# Side-chain replacements in a minibinder against a DUF4358 protein

The target is a DUF4358 domain-containing protein from Erysipelotrichaceae.

Target sequence: MKGNFTRFRNLKTGRQEKNKSRNKTKPGTILWMNGLKVGTAIFFLALWIIPWIRQPIVSSSEFSLVEQAVLAVNDPAFYPAMNDQMVRKYLNIGPQEGVQIGFYRQSDAFSAREIVIAKFDTEQQAEMITERIETRKQAQIDIYSGYAPEQQAMMENALLDVQGNYLLFYTGDAAAQSDQAFLDALRGNH

Starting binder sequence: SAELYDDYMSKGGFLDEKYEVLESMLKRTPGGKREKRAEIKRKMAEVEEKEAELDEEFLAALQ

A model of the two together, with the target as the first chain:
Amino acid sequence: MKGNFTRFRNLKTGRQEKNKSRNKTKPGTILWMNGLKVGTAIFFLALWIIPWIRQPIVSSSEFSLVEQAVLAVNDPAFYPAMNDQMVRKYLNIGPQEGVQIGFYRQSDAFSAREIVIAKFDTEQQAEMITERIETRKQAQIDIYSGYAPEQQAMMENALLDVQGNYLLFYTGDAAAQSDQAFLDALRGNH
Amino acid sequence: SAELYDDYMSKGGFLDEKYEVLESMLKRTPGGKREKRAEIKRKMAEVEEKEAELDEEFLAALQ
Repeated sequence: MKGNFTRFRNLKTGRQEKNKSRNKTKPGTILWMNGLKVGTAIFFLALWIIPWIRQPIVSSSEFSLVEQAVLAVNDPAFYPAMNDQMVRKYLNIGPQEGVQIGFYRQSDAFSAREIVIAKFDTEQQAEMITERIETRKQAQIDIYSGYAPEQQAMMENALLDVQGNYLLFYTGDAAAQSDQAFLDALRGNH
Repeated sequence: SAELYDDYMSKGGFLDEKYEVLESMLKRTPGGKREKRAEIKRKMAEVEEKEAELDEEFLAALQ
């Protein structure tokens, strides 16, 4: 240990600095233990840092501002707001603490254009909302299949984007623009 | 019981939507396409049968 890089440089022992770089860490116990500790620390820091990074962005943006941002790039005639009864009926999602849902579509059942924007507090809530949306998506595809090819295709091409504590589901003609507006709103951009 | 009711309402909502889509497709299908119209009407009748089945299952589960 003496001469701090002497072992690295024990260069009095000759050195192959390139080879020592290749063999700097024994592949055995030390590398494995250090790799596990570093990987665990990075994973734990990421779990701590990711929520804080996303939370400041999300917590500085109210749910209604996210909704307005997405709706602003879409024709309001195609995406009128549905009430909580329609959310329960069509999405199978009832009122729940920590969950906010914006559901937008025409009451005309033939229309395949819809928007769902959700905010949630927990991973379990995110999984539930995603499962209900995918179930509805498949149900709509099944209804249109063989009868309404344009509506079927629109639903098959649905965008689903989960970012932090928010989710966007989109069908229609402005998926890329709607997703960009969603992301910009979550970051507090105007 | 609340879970049973929510399941019933969700399944009923799906069948209602399916019926409305089929009804709309029937209105959009020209009268000259008699086989297509008949197929749509048959599918609508299947939905009505499934609705009756769902109601019966729900009432039985309340016992």

None of these binders was made or assayed, so every structure and every effect on binding is a computed prediction.

## Variant 1: Lys18→Leu

Replacing Lys18 with leucine in the binder's first helix left predicted binding about the same as in the starting design. Lysine had rested against the target's Ile143, and leucine did likewise, although the binder shifted its position. Both side chains offer hydrocarbon to an isoleucine, which may explain why they were interchangeable. The starting design remained the running best.

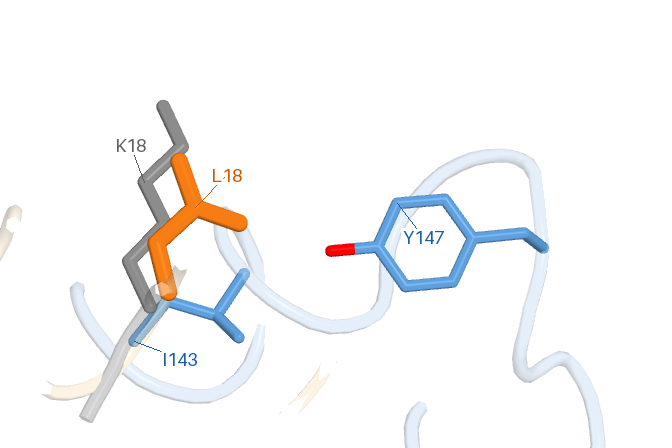
Lys18→Leu beside the target's Ile143 and Tyr147, with the old side chain in gray, the new one in orange and target residues in blue. Dashes in these pictures mark polar contacts in a single prediction; the discussion ignores those that don't recur across predictions.

## Variant 2: Val21→Ala

With Val21→Ala, also in the first helix, the binder was predicted to bind more weakly. Valine had nestled among the target's Ala109, Ile143 and Tyr144. The variant could not be placed reliably on the target, so its contacts are unknown, but alanine's lone methyl group probably left this nonpolar patch underfilled. Valine stayed.

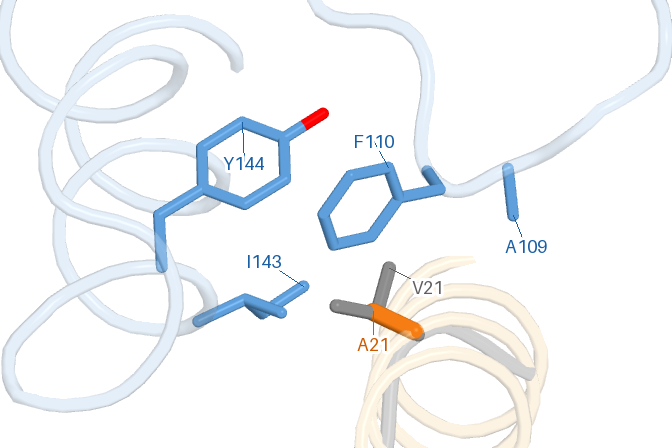
Val21→Ala, laid onto the earlier pose, with the target's Ala109, Phe110, Ile143 and Tyr144.

## Variant 3: Glu17→Trp

The first-helix replacement Glu17→Trp performed on a par with the running best in silico. Glutamate had leaned on the target's Tyr90 and formed a salt bridge with Arg136. Tryptophan gave up the charge pairing and spread across the target's Tyr90, Arg136, Ala139, Gln140 and Ile143. Elsewhere, binder Met25 reached target Ile143, while binder Lys43 left target Tyr147. These gains and losses may have cancelled, and glutamate was retained.

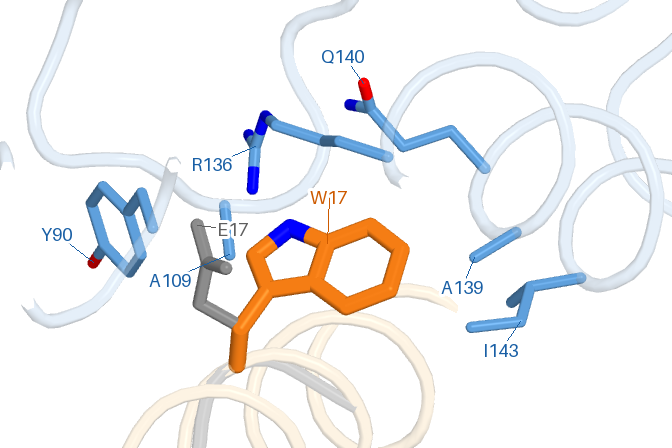
Glu17→Trp, with the old binder laid onto the new pose, among the target's Tyr90, Arg136, Ala139, Gln140 and Ile143.

## Variant 4: Glu39→Arg and Ile40→Asn

Made together in the binder's second helix, Glu39→Arg and Ile40→Asn underperformed in silico by a wide margin. Glu39 had only grazed the target's Tyr147, whereas Ile40 had packed against it. No dependable binding arrangement emerged for the variant. Swapping a nonpolar neighbor of the ring for an amide could have been costly, as could reversing a charge, but the effects cannot be separated. Neither replacement was kept.

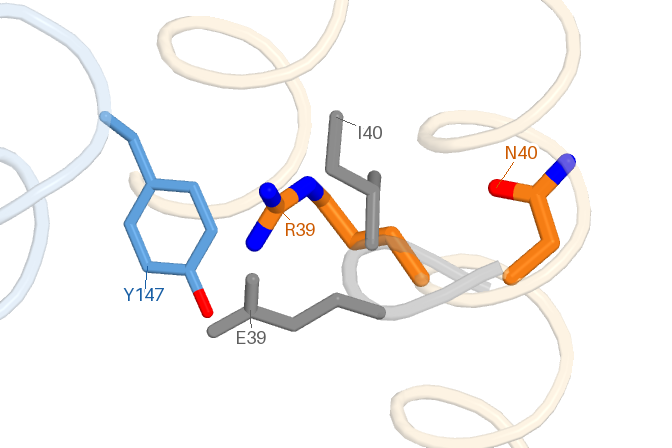
Glu39→Arg and Ile40→Asn, laid onto the earlier pose, near the target's Tyr147.

## Variant 5: Arg28→Gly

Weaker binding was predicted for Arg28→Gly in the first helix. Arginine had lain against the target's Phe110, a natural pairing because its long chain and flat, charged tip both suit an aromatic ring. The variant's position on the target was uncertain. Glycine has no side chain to cover the ring and also tends to destabilize helices, so either effect may have contributed. The binder kept its arginine.

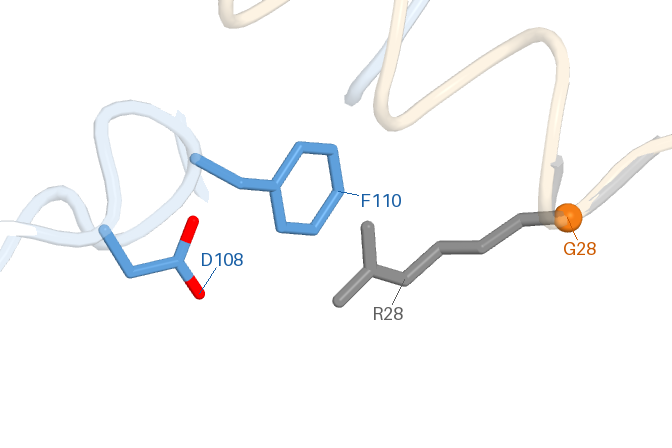
Arg28→Gly, laid onto the earlier pose, with the target's Asp108 and Phe110.

## Variant 6: Glu20→Lys

Reversing a charge in the first helix with Glu20→Lys made little difference to predicted binding. Glutamate had just brushed the target's Ala109. Lysine brought a positive charge close to the target's Lys89, and binder Leu59 picked up a contact with target Phe5. Like charges repel, but flexible side chains at the edge of an interface can often accommodate this. The replacement was not adopted.

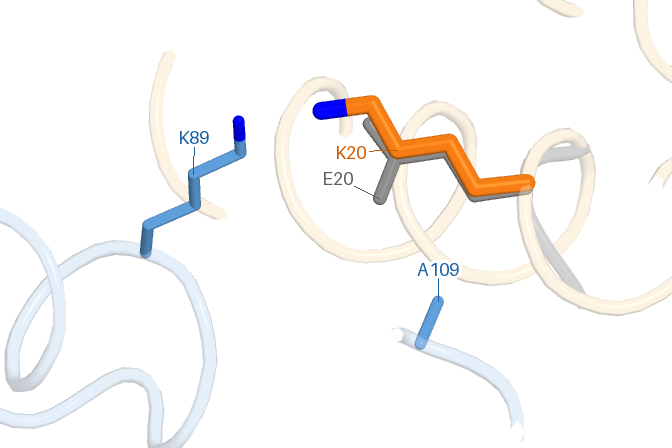
Glu20→Lys, with the old binder laid onto the new pose, near the target's Lys89 and Ala109.

## Variant 7: Phe14→Met

The variant carrying Phe14→Met in the first helix roughly matched the running best in silico. Phenylalanine had covered the target's Ala139 and Ile143, while methionine made only glancing contact with Ala139. The binder shifted, however, and its Met25 came to rest on target Ile143, perhaps making up for the lost ring. The starting design was still the running best.

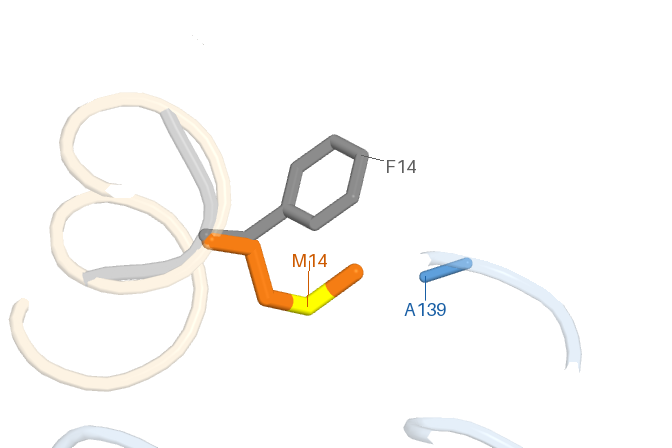
Phe14→Met, with the old binder laid onto the new pose, beside the target's Ala139.

## Variant 8: Phe14→Tyr and Lys43→Ser

Combining Phe14→Tyr in the first helix with Lys43→Ser in the second gave a binder predicted to bind more tightly. Tyrosine preserved phenylalanine's packing on the target's Ala139 and Ile143. Lysine had lain against the target's Tyr147, and serine instead formed a hydrogen bond with that residue as the pose adjusted.

A short hydroxyl side chain is a plausible partner for tyrosine, but neither replacement was tried alone, so the gain belongs to the pair. Both were carried forward in the new running best.

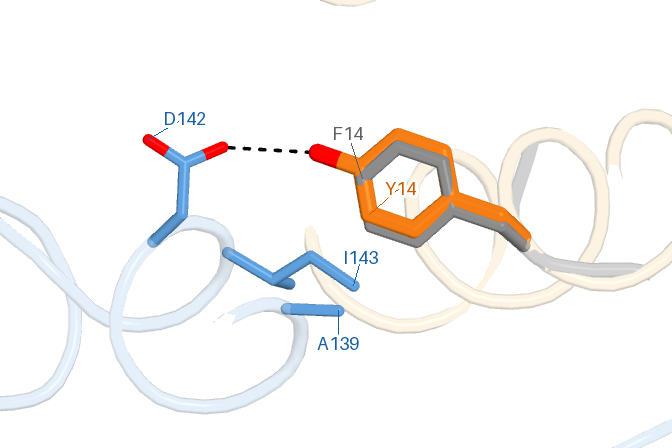
Phe14→Tyr beside the target's Ala139, Asp142 and Ile143.

## Variant 9: Val21→Met

Val21→Met, in the first helix, outperformed the running best in silico by a large margin. Methionine kept valine's contacts with the target's Ala109, Ile143 and Tyr144 and extended to Phe110 and Tyr147. Its long, flexible, sulfur-containing side chain is well suited to fitting among aromatic rings. Together with the weaker prediction for alanine, this suggests a hydrophobic pocket that valine had only partly filled.

Nearby contacts rearranged too. Binder Ser24 traded packing on target Phe110 for a hydrogen bond to Asp108. Binder Ser43 now packed on target Tyr147, while binder Glu39 and Ile40 no longer did. This variant became the running best.

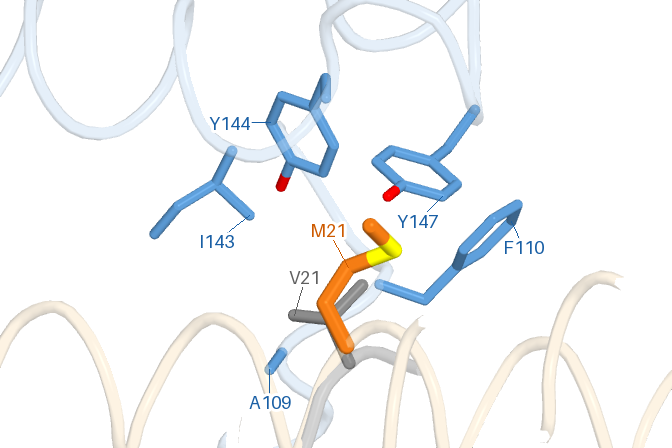
Val21→Met, with the old binder laid onto the new pose, among the target's Ala109, Phe110, Ile143, Tyr144 and Tyr147.

## Variant 10: Ser43→Gln

After Ser43→Gln in the second helix, the binder was predicted to bind far more weakly. Serine had both hydrogen-bonded to and packed against the target's Tyr147, which glutamine scarcely reached. The binder moved, and its Ser24 lost the hydrogen bond to target Asp108.

Binder Tyr5, Ser10 and Asp16 found new contacts with the target's Arg88, Asn92 and Lys89, respectively, but these evidently did not compensate. Length alone is an incomplete explanation, since lysine had once packed here. More likely, the arrangement that included Met21 relied on serine's particular geometry. Ser43 was retained.

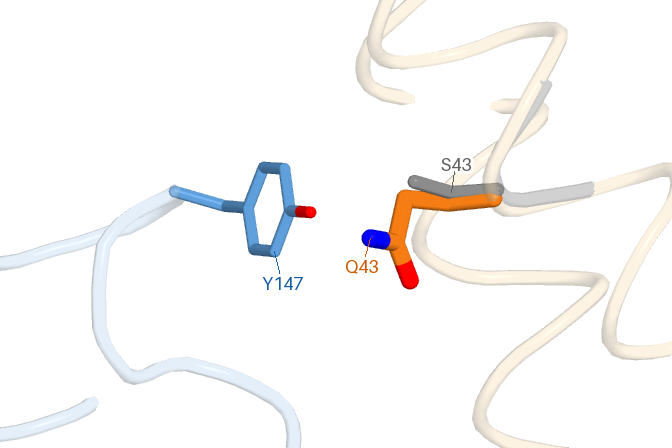
Ser43→Gln, with the old binder laid onto the new pose, beside the target's Tyr147.

## Variant 11: Glu20→Gln

Predicted binding was essentially unchanged by Glu20→Gln in the first helix. Glutamate had skimmed the target's Arg15, Tyr90 and Ala109, and glutamine was just as loosely associated with Lys89, Tyr90 and Ala109. With negative, positive and neutral side chains all giving similar results, this position appeared to contribute little. The running best stood.

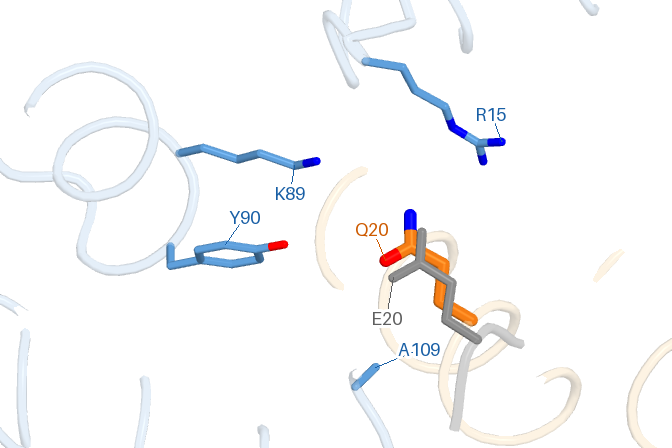
Glu20→Gln near the target's Arg15, Lys89, Tyr90 and Ala109.

## Variant 12: Glu56→Gln

In the second helix, Glu56→Gln neither outperformed nor underperformed in silico. Glutamate had rested on the target's Phe5, whereas glutamine made only a faint contact with Lys2. That the phenylalanine contact could go without a clear cost suggests it was peripheral. Glutamate stayed in place.

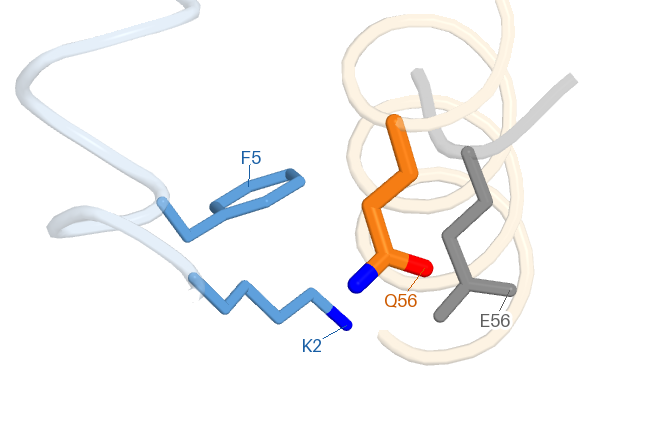
Glu56→Gln near the target's Lys2 and Phe5.

## Variant 13: Leu22→Phe

The first-helix replacement Leu22→Phe underperformed the running best in silico. Both leucine and phenylalanine packed on the target's Tyr147, but with phenylalanine the pose changed, and binder Met21 and Ser43 lost their packing on that same tyrosine. The larger, more rigid ring seems to have kept its own contact at its neighbors' expense. Leucine was kept.

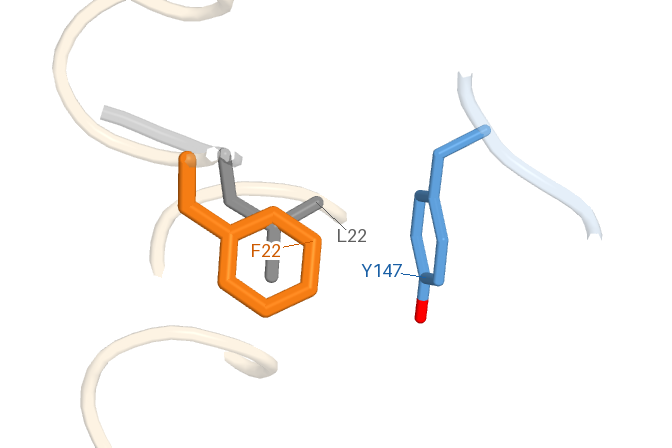
Leu22→Phe beside the target's Tyr147.

## Variant 14: Glu56→Met

A nonpolar replacement in the second helix, Glu56→Met, was predicted to bind about as tightly as the running best. Glutamate's contact with the target's Phe5 disappeared, and methionine found no lasting partner. As with glutamine, the position seemed to matter little, and added hydrophobicity offers no obvious benefit when it stays unburied. The replacement was not carried forward.

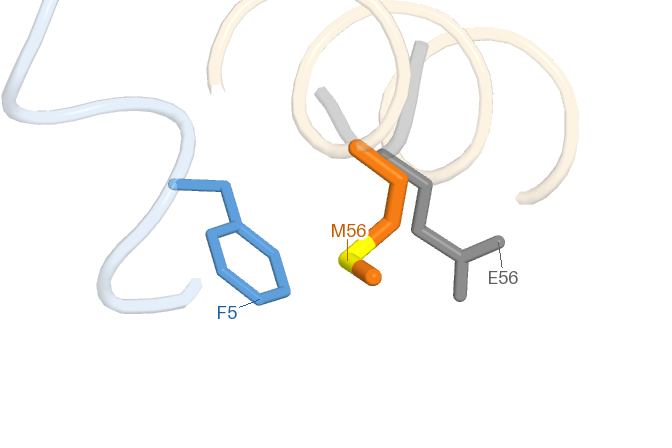
Glu56→Met near the target's Phe5.

## Variant 15: Tyr19→Glu

Much weaker binding was predicted when the binder's first helix carried Tyr19→Glu. Neither side chain touched the target consistently, so direct contacts do not explain the result. The pose did shift, and the new charge or lost ring may have altered how the binder's helices sat, though that is conjecture. Tyrosine remained.

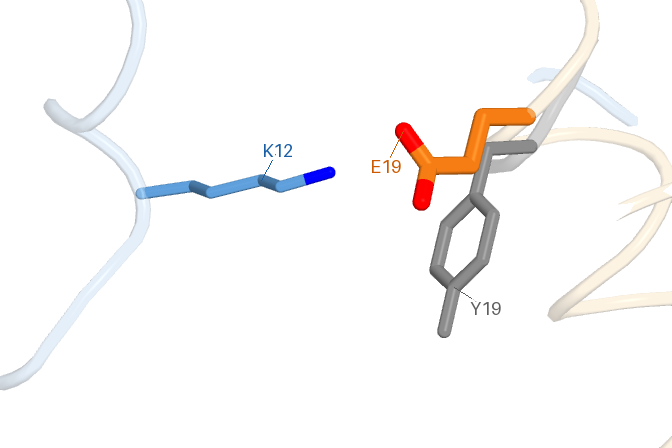
Tyr19→Glu with the target's Lys12.

## Variant 16: Gly13→Ser

With Gly13→Ser in the first helix, the binder was predicted to bind more tightly. Glycine had made no persistent contact with the target. Serine formed a hydrogen bond to the backbone of the target's Lys89, and the binder settled into a different position. A small hydroxyl side chain can reach a backbone group with little added bulk, which plausibly accounts for the gain. This variant became the running best.

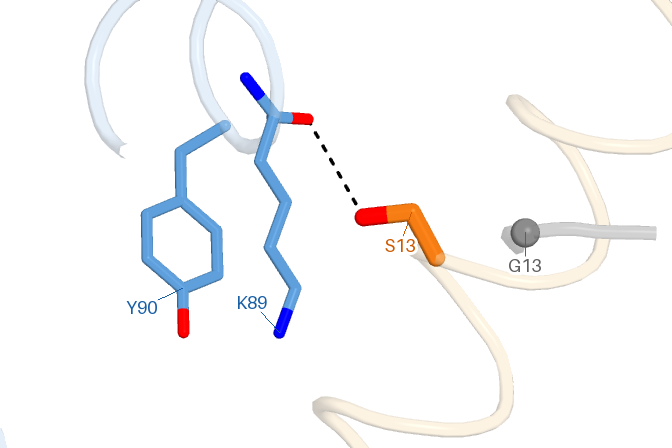
Gly13→Ser beside the target's Lys89 and Tyr90.

## The final design

Variant 16 was the best overall, carrying Gly13→Ser, Phe14→Tyr, Val21→Met and Lys43→Ser. It was predicted to bind far more tightly than the starting design, and its interface was modelled with confidence.

Final binder sequence: SAELYDDYMSKGSYLDEKYEMLESMLKRTPGGKREKRAEIKRSMAEVEEKEAELDEEFLAALQ

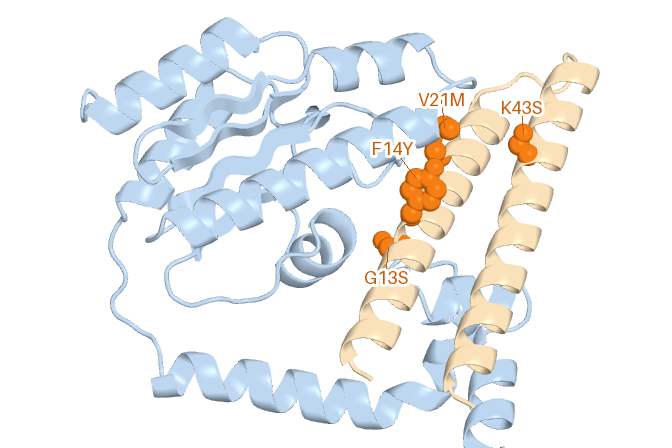
The whole final complex, with the target in pale blue, the binder in pale orange and the side chains that differ from the start as orange spheres.

## What this target wants from a binder

Above all, the predictions favored filling the target's hydrophobic patch of Ala109, Phe110, Ile143, Tyr144 and Tyr147. Methionine at binder position 21 did this best of the residues tried. It was flanked by binder Leu22 and Met25 on target Tyr147, and by binder Arg28, which in the final model lay on target Phe110 and formed a salt bridge with Asp108. Binder Tyr14 covered the target's Ala139 and Ile143, although an aromatic ring there did not appear essential.

Around this core, the models favored small hydrogen-bonding side chains: binder Ser13 against the target's Lys89 backbone and binder Ser43 against Tyr147. The final model also paired binder Glu17 with target Arg136, Asp16 and Glu51 with target Arg15, and Asp55 with target Arg22, while binder Tyr8, Phe58 and Leu59 gathered around target Phe8. Of these further contacts, only Glu17's was probed, and tryptophan served about equally there. Binder positions 18, 20 and 56 also tolerated the replacements tried.

The predictions argued against shrinking binder position 21 to alanine, stripping Arg28 to glycine, placing phenylalanine at 22 or glutamine at 43 beside the target's Tyr147, and combining Glu39→Arg with Ile40→Asn. They also favored keeping binder Tyr19, which touched target Arg15 in the final model and could not be swapped for glutamate even when it had no consistent contact.